The target was a DUF2922 domain-containing protein from Clostridium.

Target sequence: MEYSLSLVFLNTIGSKSALTITDVKQSISADEVKALMNLIIEKDFFLTSKGSFVKPYSAQLVQREVTKFEVK

Starting nanobody, numbered sequentially along the chain: QVQLVESGGGLVQPGGSLRLSCAASGFPISSDDTGWFRQDPGKEREFVAALLVDVGAKAYADSVKGRFTISRDNAKNTLYLQMNNPKPEDTAVYYCARYVKYVDSSGTYYETYWGQGTQVTVSS

This is the structural model for those sequences.
């Protein structure tokens, strides 16, 4: 199973921007997610056409399951 | 000296694939946050994907998730962007970036080092 975080931030113009963080553990806690979002804001590395991220808005842990079938 | 040299750009058709490379010298690619940004003429650079060393994670802009994959090869000191299923909207100059935190007597500050860029054109 694959787990990712869908993180949404408010940017400097007051609209929303989203990031996807891949390869996260299933057991990631709310506190760890909050810390990650604040770290992302502090780094100010994530340039967007709508300005810098300034505030967390929402976060989701997303599970993806793939079953592959052999058809050859 | 610290250098980032992008390569692998070019013309690609929608639904095809292209792999960008960024050869780093002067620092271990594994030591700092690194990533890919892109810029249309007359617009500001925008984030595409990054490797975050603090947390050991990959981050993607929503516009490219599921289509682009960032990776690195530490032995070759090279960062990659695998671009699958590109769209015309992905046409841009792509830049490799290194993000460094400095702490000195003046306090804490950050610098971003950029490569020269490589053009990717997705035909319409």
């Amino acid at each position: 199973m694959e787990y990712s975080l869908s993180l949404v931030f408010l940017n400097t113009i007051g609209s929303k921007s989203a990031l996807t963080i891949t390869d996260v553990k299933q057991s990631i806690s709310a506190d760890e997610v909050k810390a990650l979002m604040n770290l992302i804001i502090e780094k100010d590395f994530f340039l967007t056409s709508k300005g810098s991220f300034v505030k967390p808005y929402s976060a989701q842990l997303v599970q993806r399951e793939v079953t592959k079938f052999e058809v050859k | 000296q610290v250098q980032l040299v992008e390569s692998g750009g070019g013309l690609v058709q929608p639904g095809g694939s292209l792999r960008l490379s960024c050869a780093a010298s002067g620092f271990p690619i594994s030591s700092d946050d690194t990533g890919w940004f892109r810029q249309d003429p007359g617009k500001e650079r925008e984030f595409v994907a990054a490797l975050l060393v603090d947390v050991g994670a990959k981050a993607y802009a929503d516009s490219v998730k599921g289509r682009f994959t960032i990776s690195r090869d530490n032995a070759k000191n090279t960062l990659y962007l695998q671009m699958n299923n590109p769209k015309p909207e992905d046409t841009a100059v792509y830049y490799c970036a290194r993000y460094v935190k400095y702490v000195d007597s003046s306090g804490t500050y950050y610098e971003t080092y950029w490569g020269q860029g490589t053009q990717v054109t997705v035909s319409s």

All structures and binding effects described here were computed, and only experiments could confirm them.

The first variant changed the binder's D to L at position 33, T to F at 34 and A to S at 59. D33 had formed a salt bridge with target K43, while T34 grazed target F45 and A59 lay lightly against target T20, I21 and F46. The edits were predicted to impair binding severely. No reliable pose emerged; the lost charge pair was one possible cause.

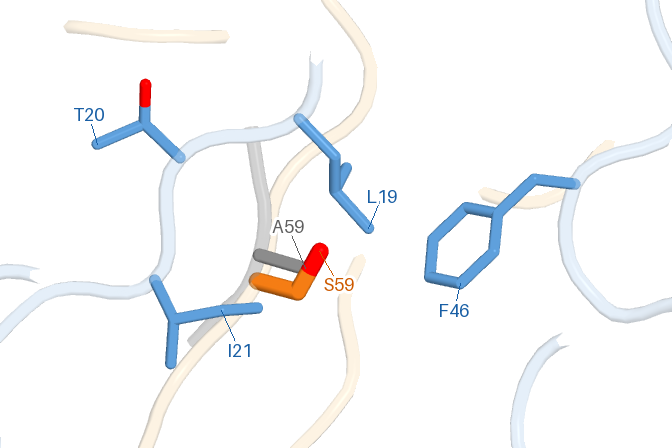
A to S at position 59 near target L19, T20, I21 and F46, with the old side chain gray, the new one orange and target residues blue. Each close-up shows one of several predicted models, with close polar atoms joined by dashes; a bond that most other predictions lack is treated as absent in the text.

Next came L to V at position 52, K to R at 58 and Y to W at 99. L52 had rested on target F46, K58 had paired backbones with target T22, and Y99 had contacted target K43 and F45. This variant was far inferior by the score. It could not be placed with confidence, leaving the responsible edit unknown.

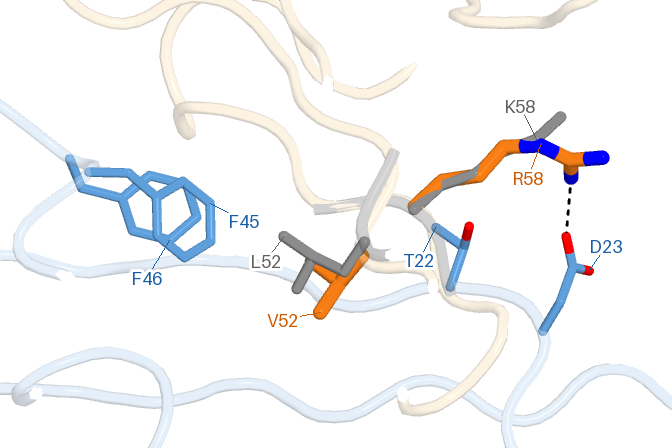
K to R at position 58 and L to V at 52, with target T22, D23, F45 and F46.

K to R at position 58 was then tried alone, at the residue whose backbone hydrogen-bonded to target T22. Predicted binding was essentially unchanged, and the edit was not kept. R58 retained that bond and added a salt bridge to target D23, suggesting that an extra charge pair was worth little here.

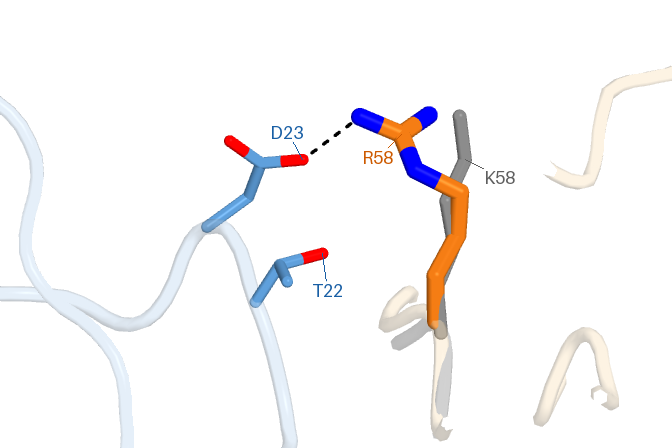
K to R at position 58, with target T22 and D23.

In CDR3, Y to F at position 99 altered a residue that lay against target K43 and F45 and hydrogen-bonded to the K43 backbone. The modelled interface improved, and this variant became the parent sequence. F99 kept only the F45 contact. Binder D33 and L52 gained packing against F45, and L52 against K43, while binder A97 lost its F45 contact. Removing the hydroxyl may have let these neighbors settle around the target's ring.

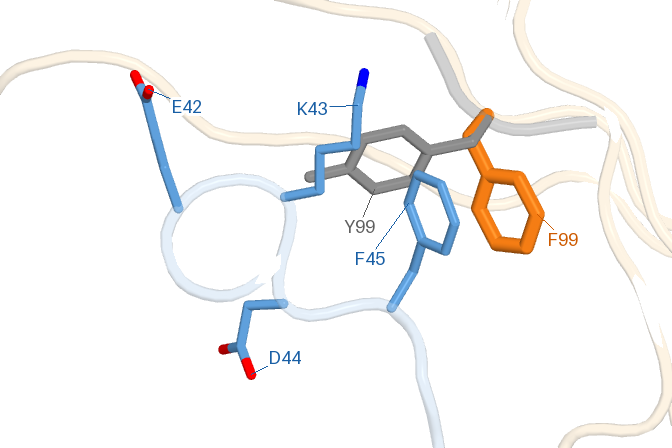
Y to F at position 99, with target E42, K43, D44 and F45.

A to F at position 50 enlarged a CDR2 residue that only brushed target F45. The modelled interface deteriorated sharply. There was no dependable pose, perhaps because a phenyl ring did not fit beside F45.

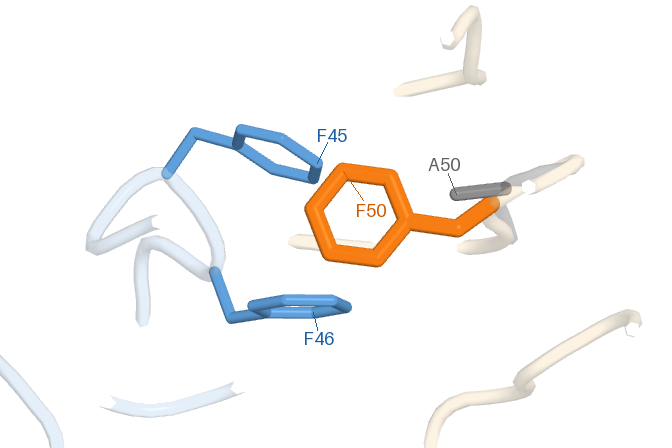
A to F at position 50, overlaid on the parent pose with target F45 and F46.

Another variant combined D to M at position 54, K to Y at 58 and A to M at 59. D54 had touched target L39 and formed a salt bridge with target K43; K58 had bonded to target T22, and A59 had skimmed target T20, I21 and F46. The result was far inferior by the score. The binder shifted, with M54 reaching target K25, A35 and L36, and M59 meeting target I21, I40, F45 and F46. These gains apparently could not repay the loss of both K43 salt bridges and the T22 backbone bond.

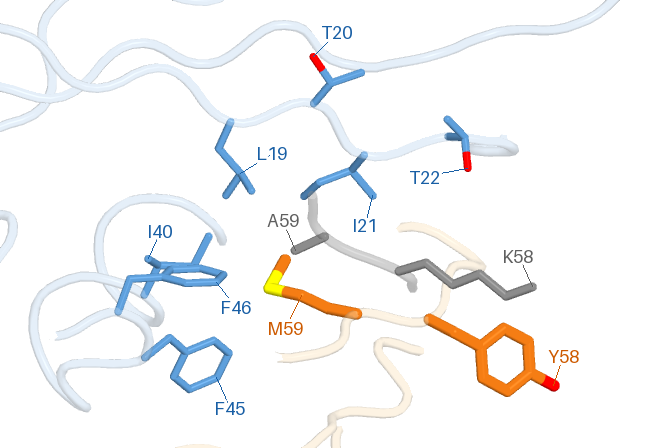
A to M at position 59 and K to Y at 58, with target L19, T20, I21, T22, I40, F45 and F46.

Y to Q at position 110 replaced a CDR3 ring that hydrogen-bonded to target K43 and leaned on K43 and F45. The score hardly moved, and the parent sequence stayed. Q110 made only glancing contact with target K43, D44 and F45, so the tyrosine's interactions seemed dispensable.

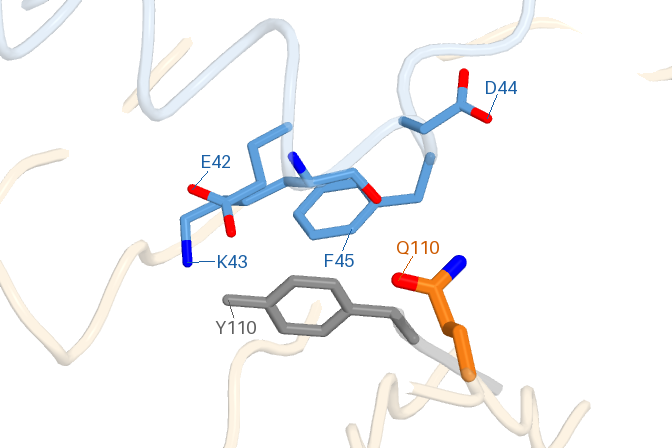
Y to Q at position 110, with target E42, K43, D44 and F45.

Within CDR2, A to T at position 50 joined D to T at 54 and V to G at 55. On the target, A50 had grazed F45, D54 had engaged L39 and K43, and V55 had covered L36. Together the edits were predicted to impair binding greatly. No trustworthy pose resulted, possibly because a salt bridge and a hydrophobic contact were removed at once.

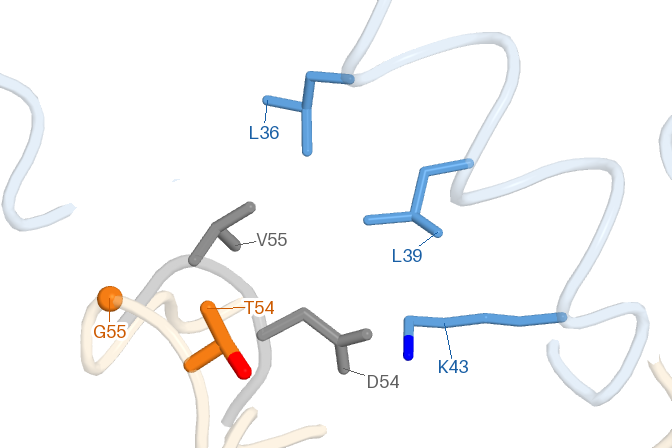
D to T at position 54 and V to G at 55, overlaid on the parent pose with target L36, L39 and K43.

The next edits were A to H at position 59, F to V at 99 and Y to D at 110. A59 had bordered target I21 and F46, both rings had touched target F45, and Y110 had bonded to target K43. The modelled interface deteriorated badly. Its geometry was uncertain, although stripping two rings from F45 or crowding position 59 could have contributed.

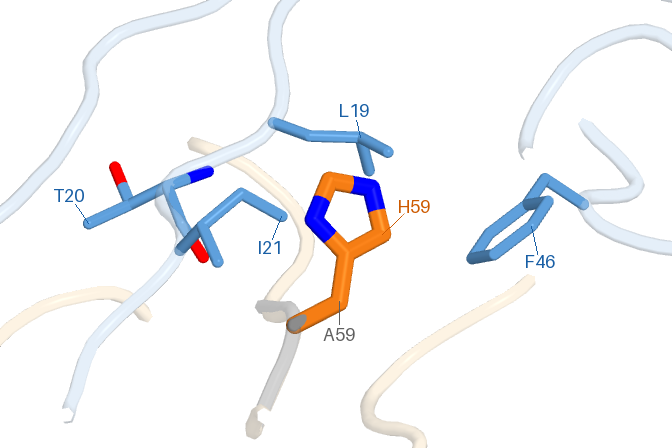
A to H at position 59, overlaid on the parent pose with target L19, T20, I21 and F46.

D to Y at position 33 was combined with A to Y at 59 and Y to Q at 110. D33 and Y110 had both contacted target K43 and F45, while A59 sat near target F46. By the score, the variant was far inferior, and it lacked a credible pose. Since Q110 alone had been neutral, suspicion fell on the new tyrosines.

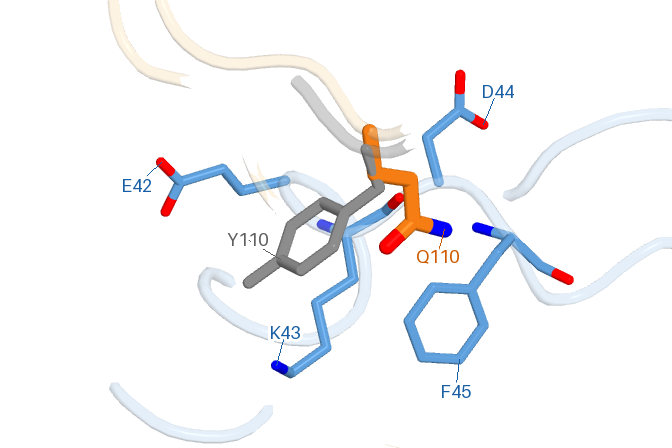
Y to Q at position 110, overlaid on the parent pose with target E42, K43, D44 and F45.

A single edit, D to T at position 33, replaced the CDR1 residue that paired with target K43 and touched target F45. It was predicted to impair binding severely. No convincing pose remained even with this similarly sized side chain, which suggested that the negative charge mattered.

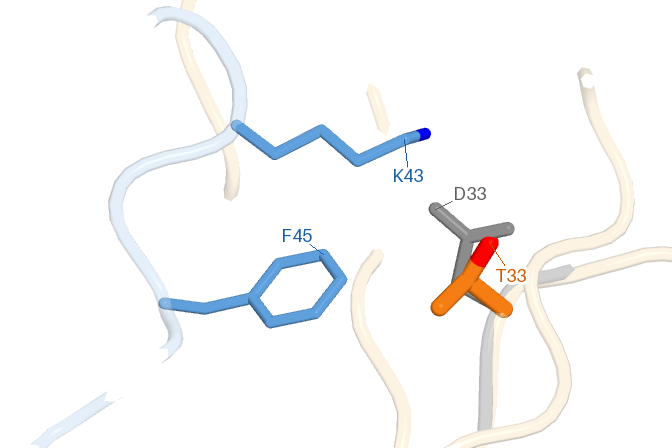
D to T at position 33, overlaid on the parent pose with target K43 and F45.

A to S at position 57 came with Y to R at 102 and D to S at 104. A57 had lightly touched target I21 and T22, and the two CDR3 residues had no persistent target contact. This variant was superior by the score and became the parent sequence. S57 additionally brushed target D23 and V24, while R102 and S104 still made no lasting contact. The contacts did not explain the gain, and no single edit could be credited.

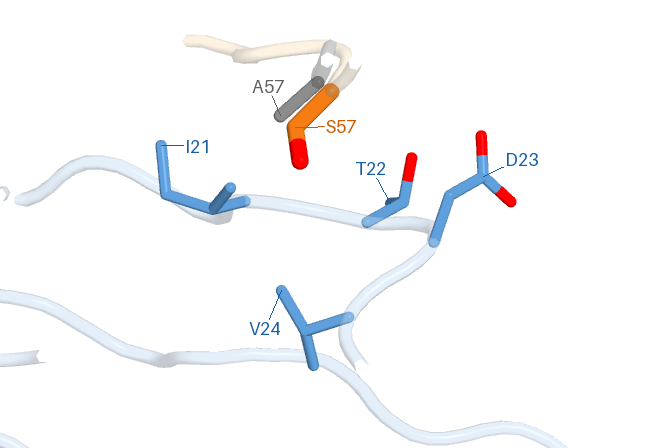
A to S at position 57, with target I21, T22, D23 and V24.

CDR3 then received F to N at position 99, T to K at 108 and Y to E at 110. On the target, F99 had met F45, T108 had skimmed E42, and Y110 had engaged K43 and F45. The modelled interface deteriorated greatly. N99 still touched F45, and E110 bonded to the backbone of target D44 but lay near its negative side chain. Binder F37 and W114 lost target L47, and binder L52 lost F45. Charge repulsion and poorer hydrophobic cover were plausible causes.

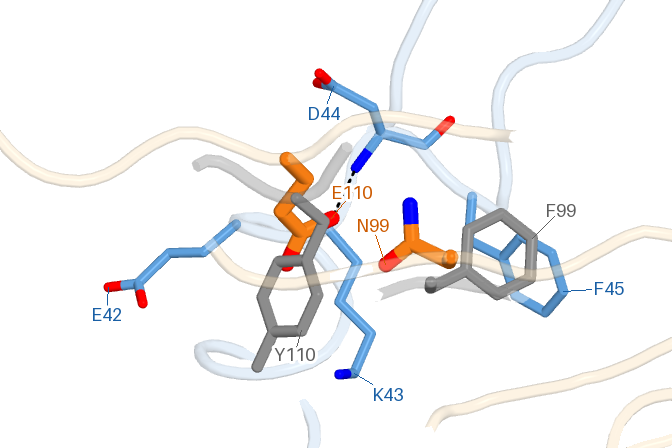
Y to E at position 110 and F to N at 99, with target E42, K43, D44 and F45.

Another combination was D to W at position 33, V to I at 55 and F to I at 99. D33 had paired with target K43, V55 had rested on target L36, and F99 on target F45. It proved far inferior by the score. W33 spread across target L39, I40, K43, F45 and F46, and both isoleucines kept the old partners, but binder L52 lost its packing. The added bulk probably could not replace that packing and the salt bridge.

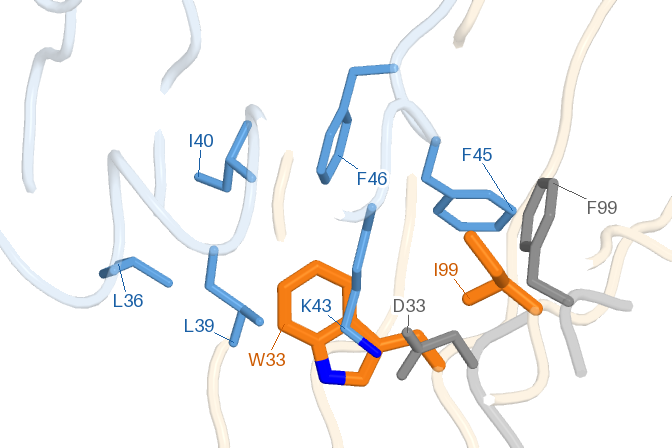
D to W at position 33 and F to I at 99, with target L36, L39, I40, K43, F45 and F46.

V to L at position 55, K to Y at 58 and T to N at 108 changed residues that had touched target L36, T22 and, faintly, E42, respectively. These edits were predicted to impair binding. L55 reached target L39 as well as L36, Y58 kept the backbone bond, and N108 made no stable contact. These small differences left the decline unexplained.

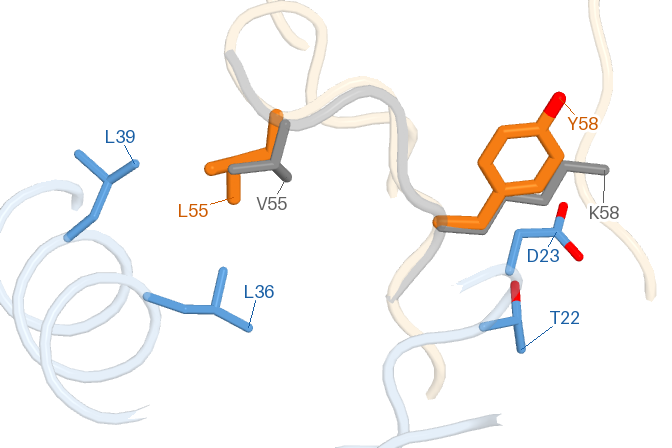
K to Y at position 58 and V to L at 55, with target T22, D23, L36 and L39.

D to K at position 33, D to R at 54 and A to G at 59 replaced both salt-bridge partners of target K43 and the methyl group near target F46. The modelled interface deteriorated drastically. No reliable arrangement was found, plausibly because two positive side chains would repel K43.

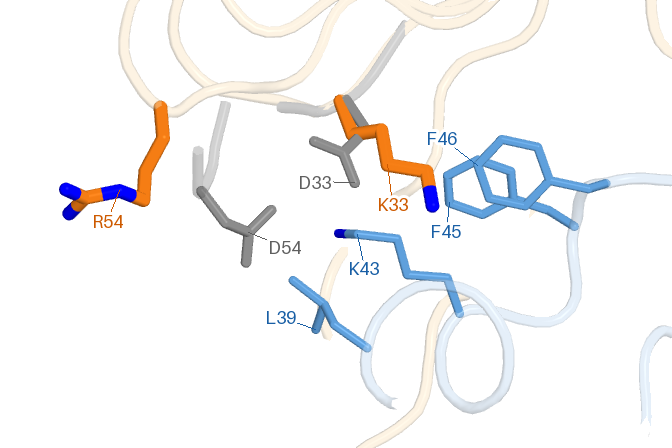
D to K at position 33 and D to R at 54, overlaid on the parent pose with target L39, K43, F45 and F46.

A to N at position 59 changed only the residue that grazed target T20, I21 and F46. The variant was far inferior by the score and had no well-defined pose. A larger, polar amide probably suited this mostly hydrophobic spot poorly.

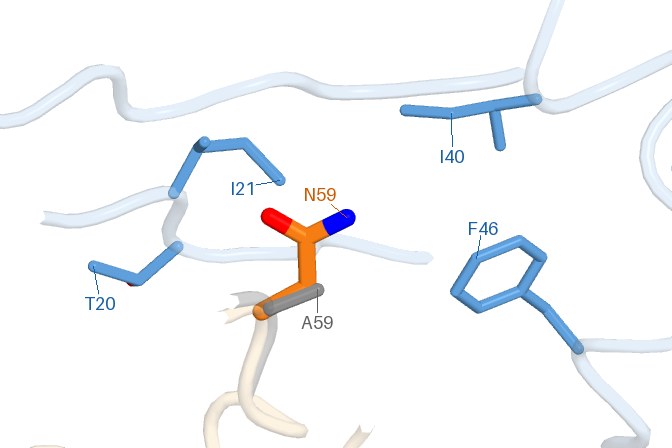
A to N at position 59, overlaid on the parent pose with target T20, I21, I40 and F46.

The best design carried Y to F at position 99, A to S at 57, Y to R at 102 and D to S at 104. It was far superior to the start by the score, and its interface was predicted with confidence.

Final sequence: QVQLVESGGGLVQPGGSLRLSCAASGFPISSDDTGWFRQDPGKEREFVAALLVDVGSKAYADSVKGRFTISRDNAKNTLYLQMNNPKPEDTAVYYCARFVKRVSSSGTYYETYWGQGTQVTVSS

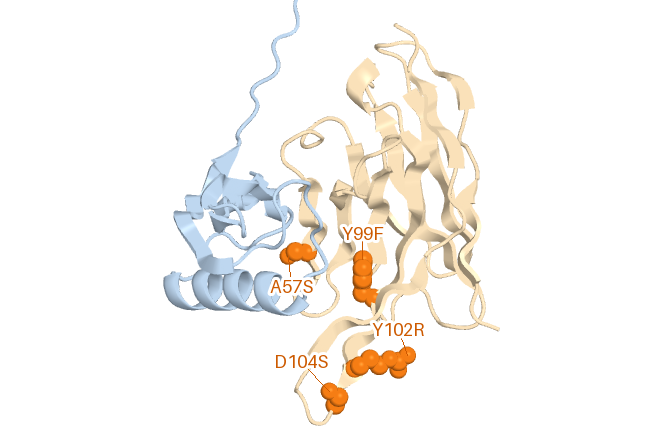
The final complex, with the target pale blue, the binder pale orange and side chains that differ from the start as orange spheres.

Overall, the predictions favored aspartates at binder positions 33 and 54 to pair with target K43, with firmer evidence for D33. They also favored hydrophobic cover for target F45, F46 and L47, supplied by binder F37, F47, L52, F99 and W114, with phenylalanine preferred to tyrosine at 99. Binder V55 covered target L36, and the backbones of binder K58 and Y60 paired with target T22 and T20, beside further contacts from binder D62 and K65. The framework positions were never edited, so their preferences remained untested.

Arginine at 58 and glutamine at 110 were tolerated without predicted gain. Positions 50 and 59 appeared to need small, nonpolar alanine despite their slight contacts: every variant that replaced either fared far worse, though most carried other edits too. The predictions argued against crowding those sites, removing or reversing the charges facing target K43, and, less certainly, placing an acid near target D44.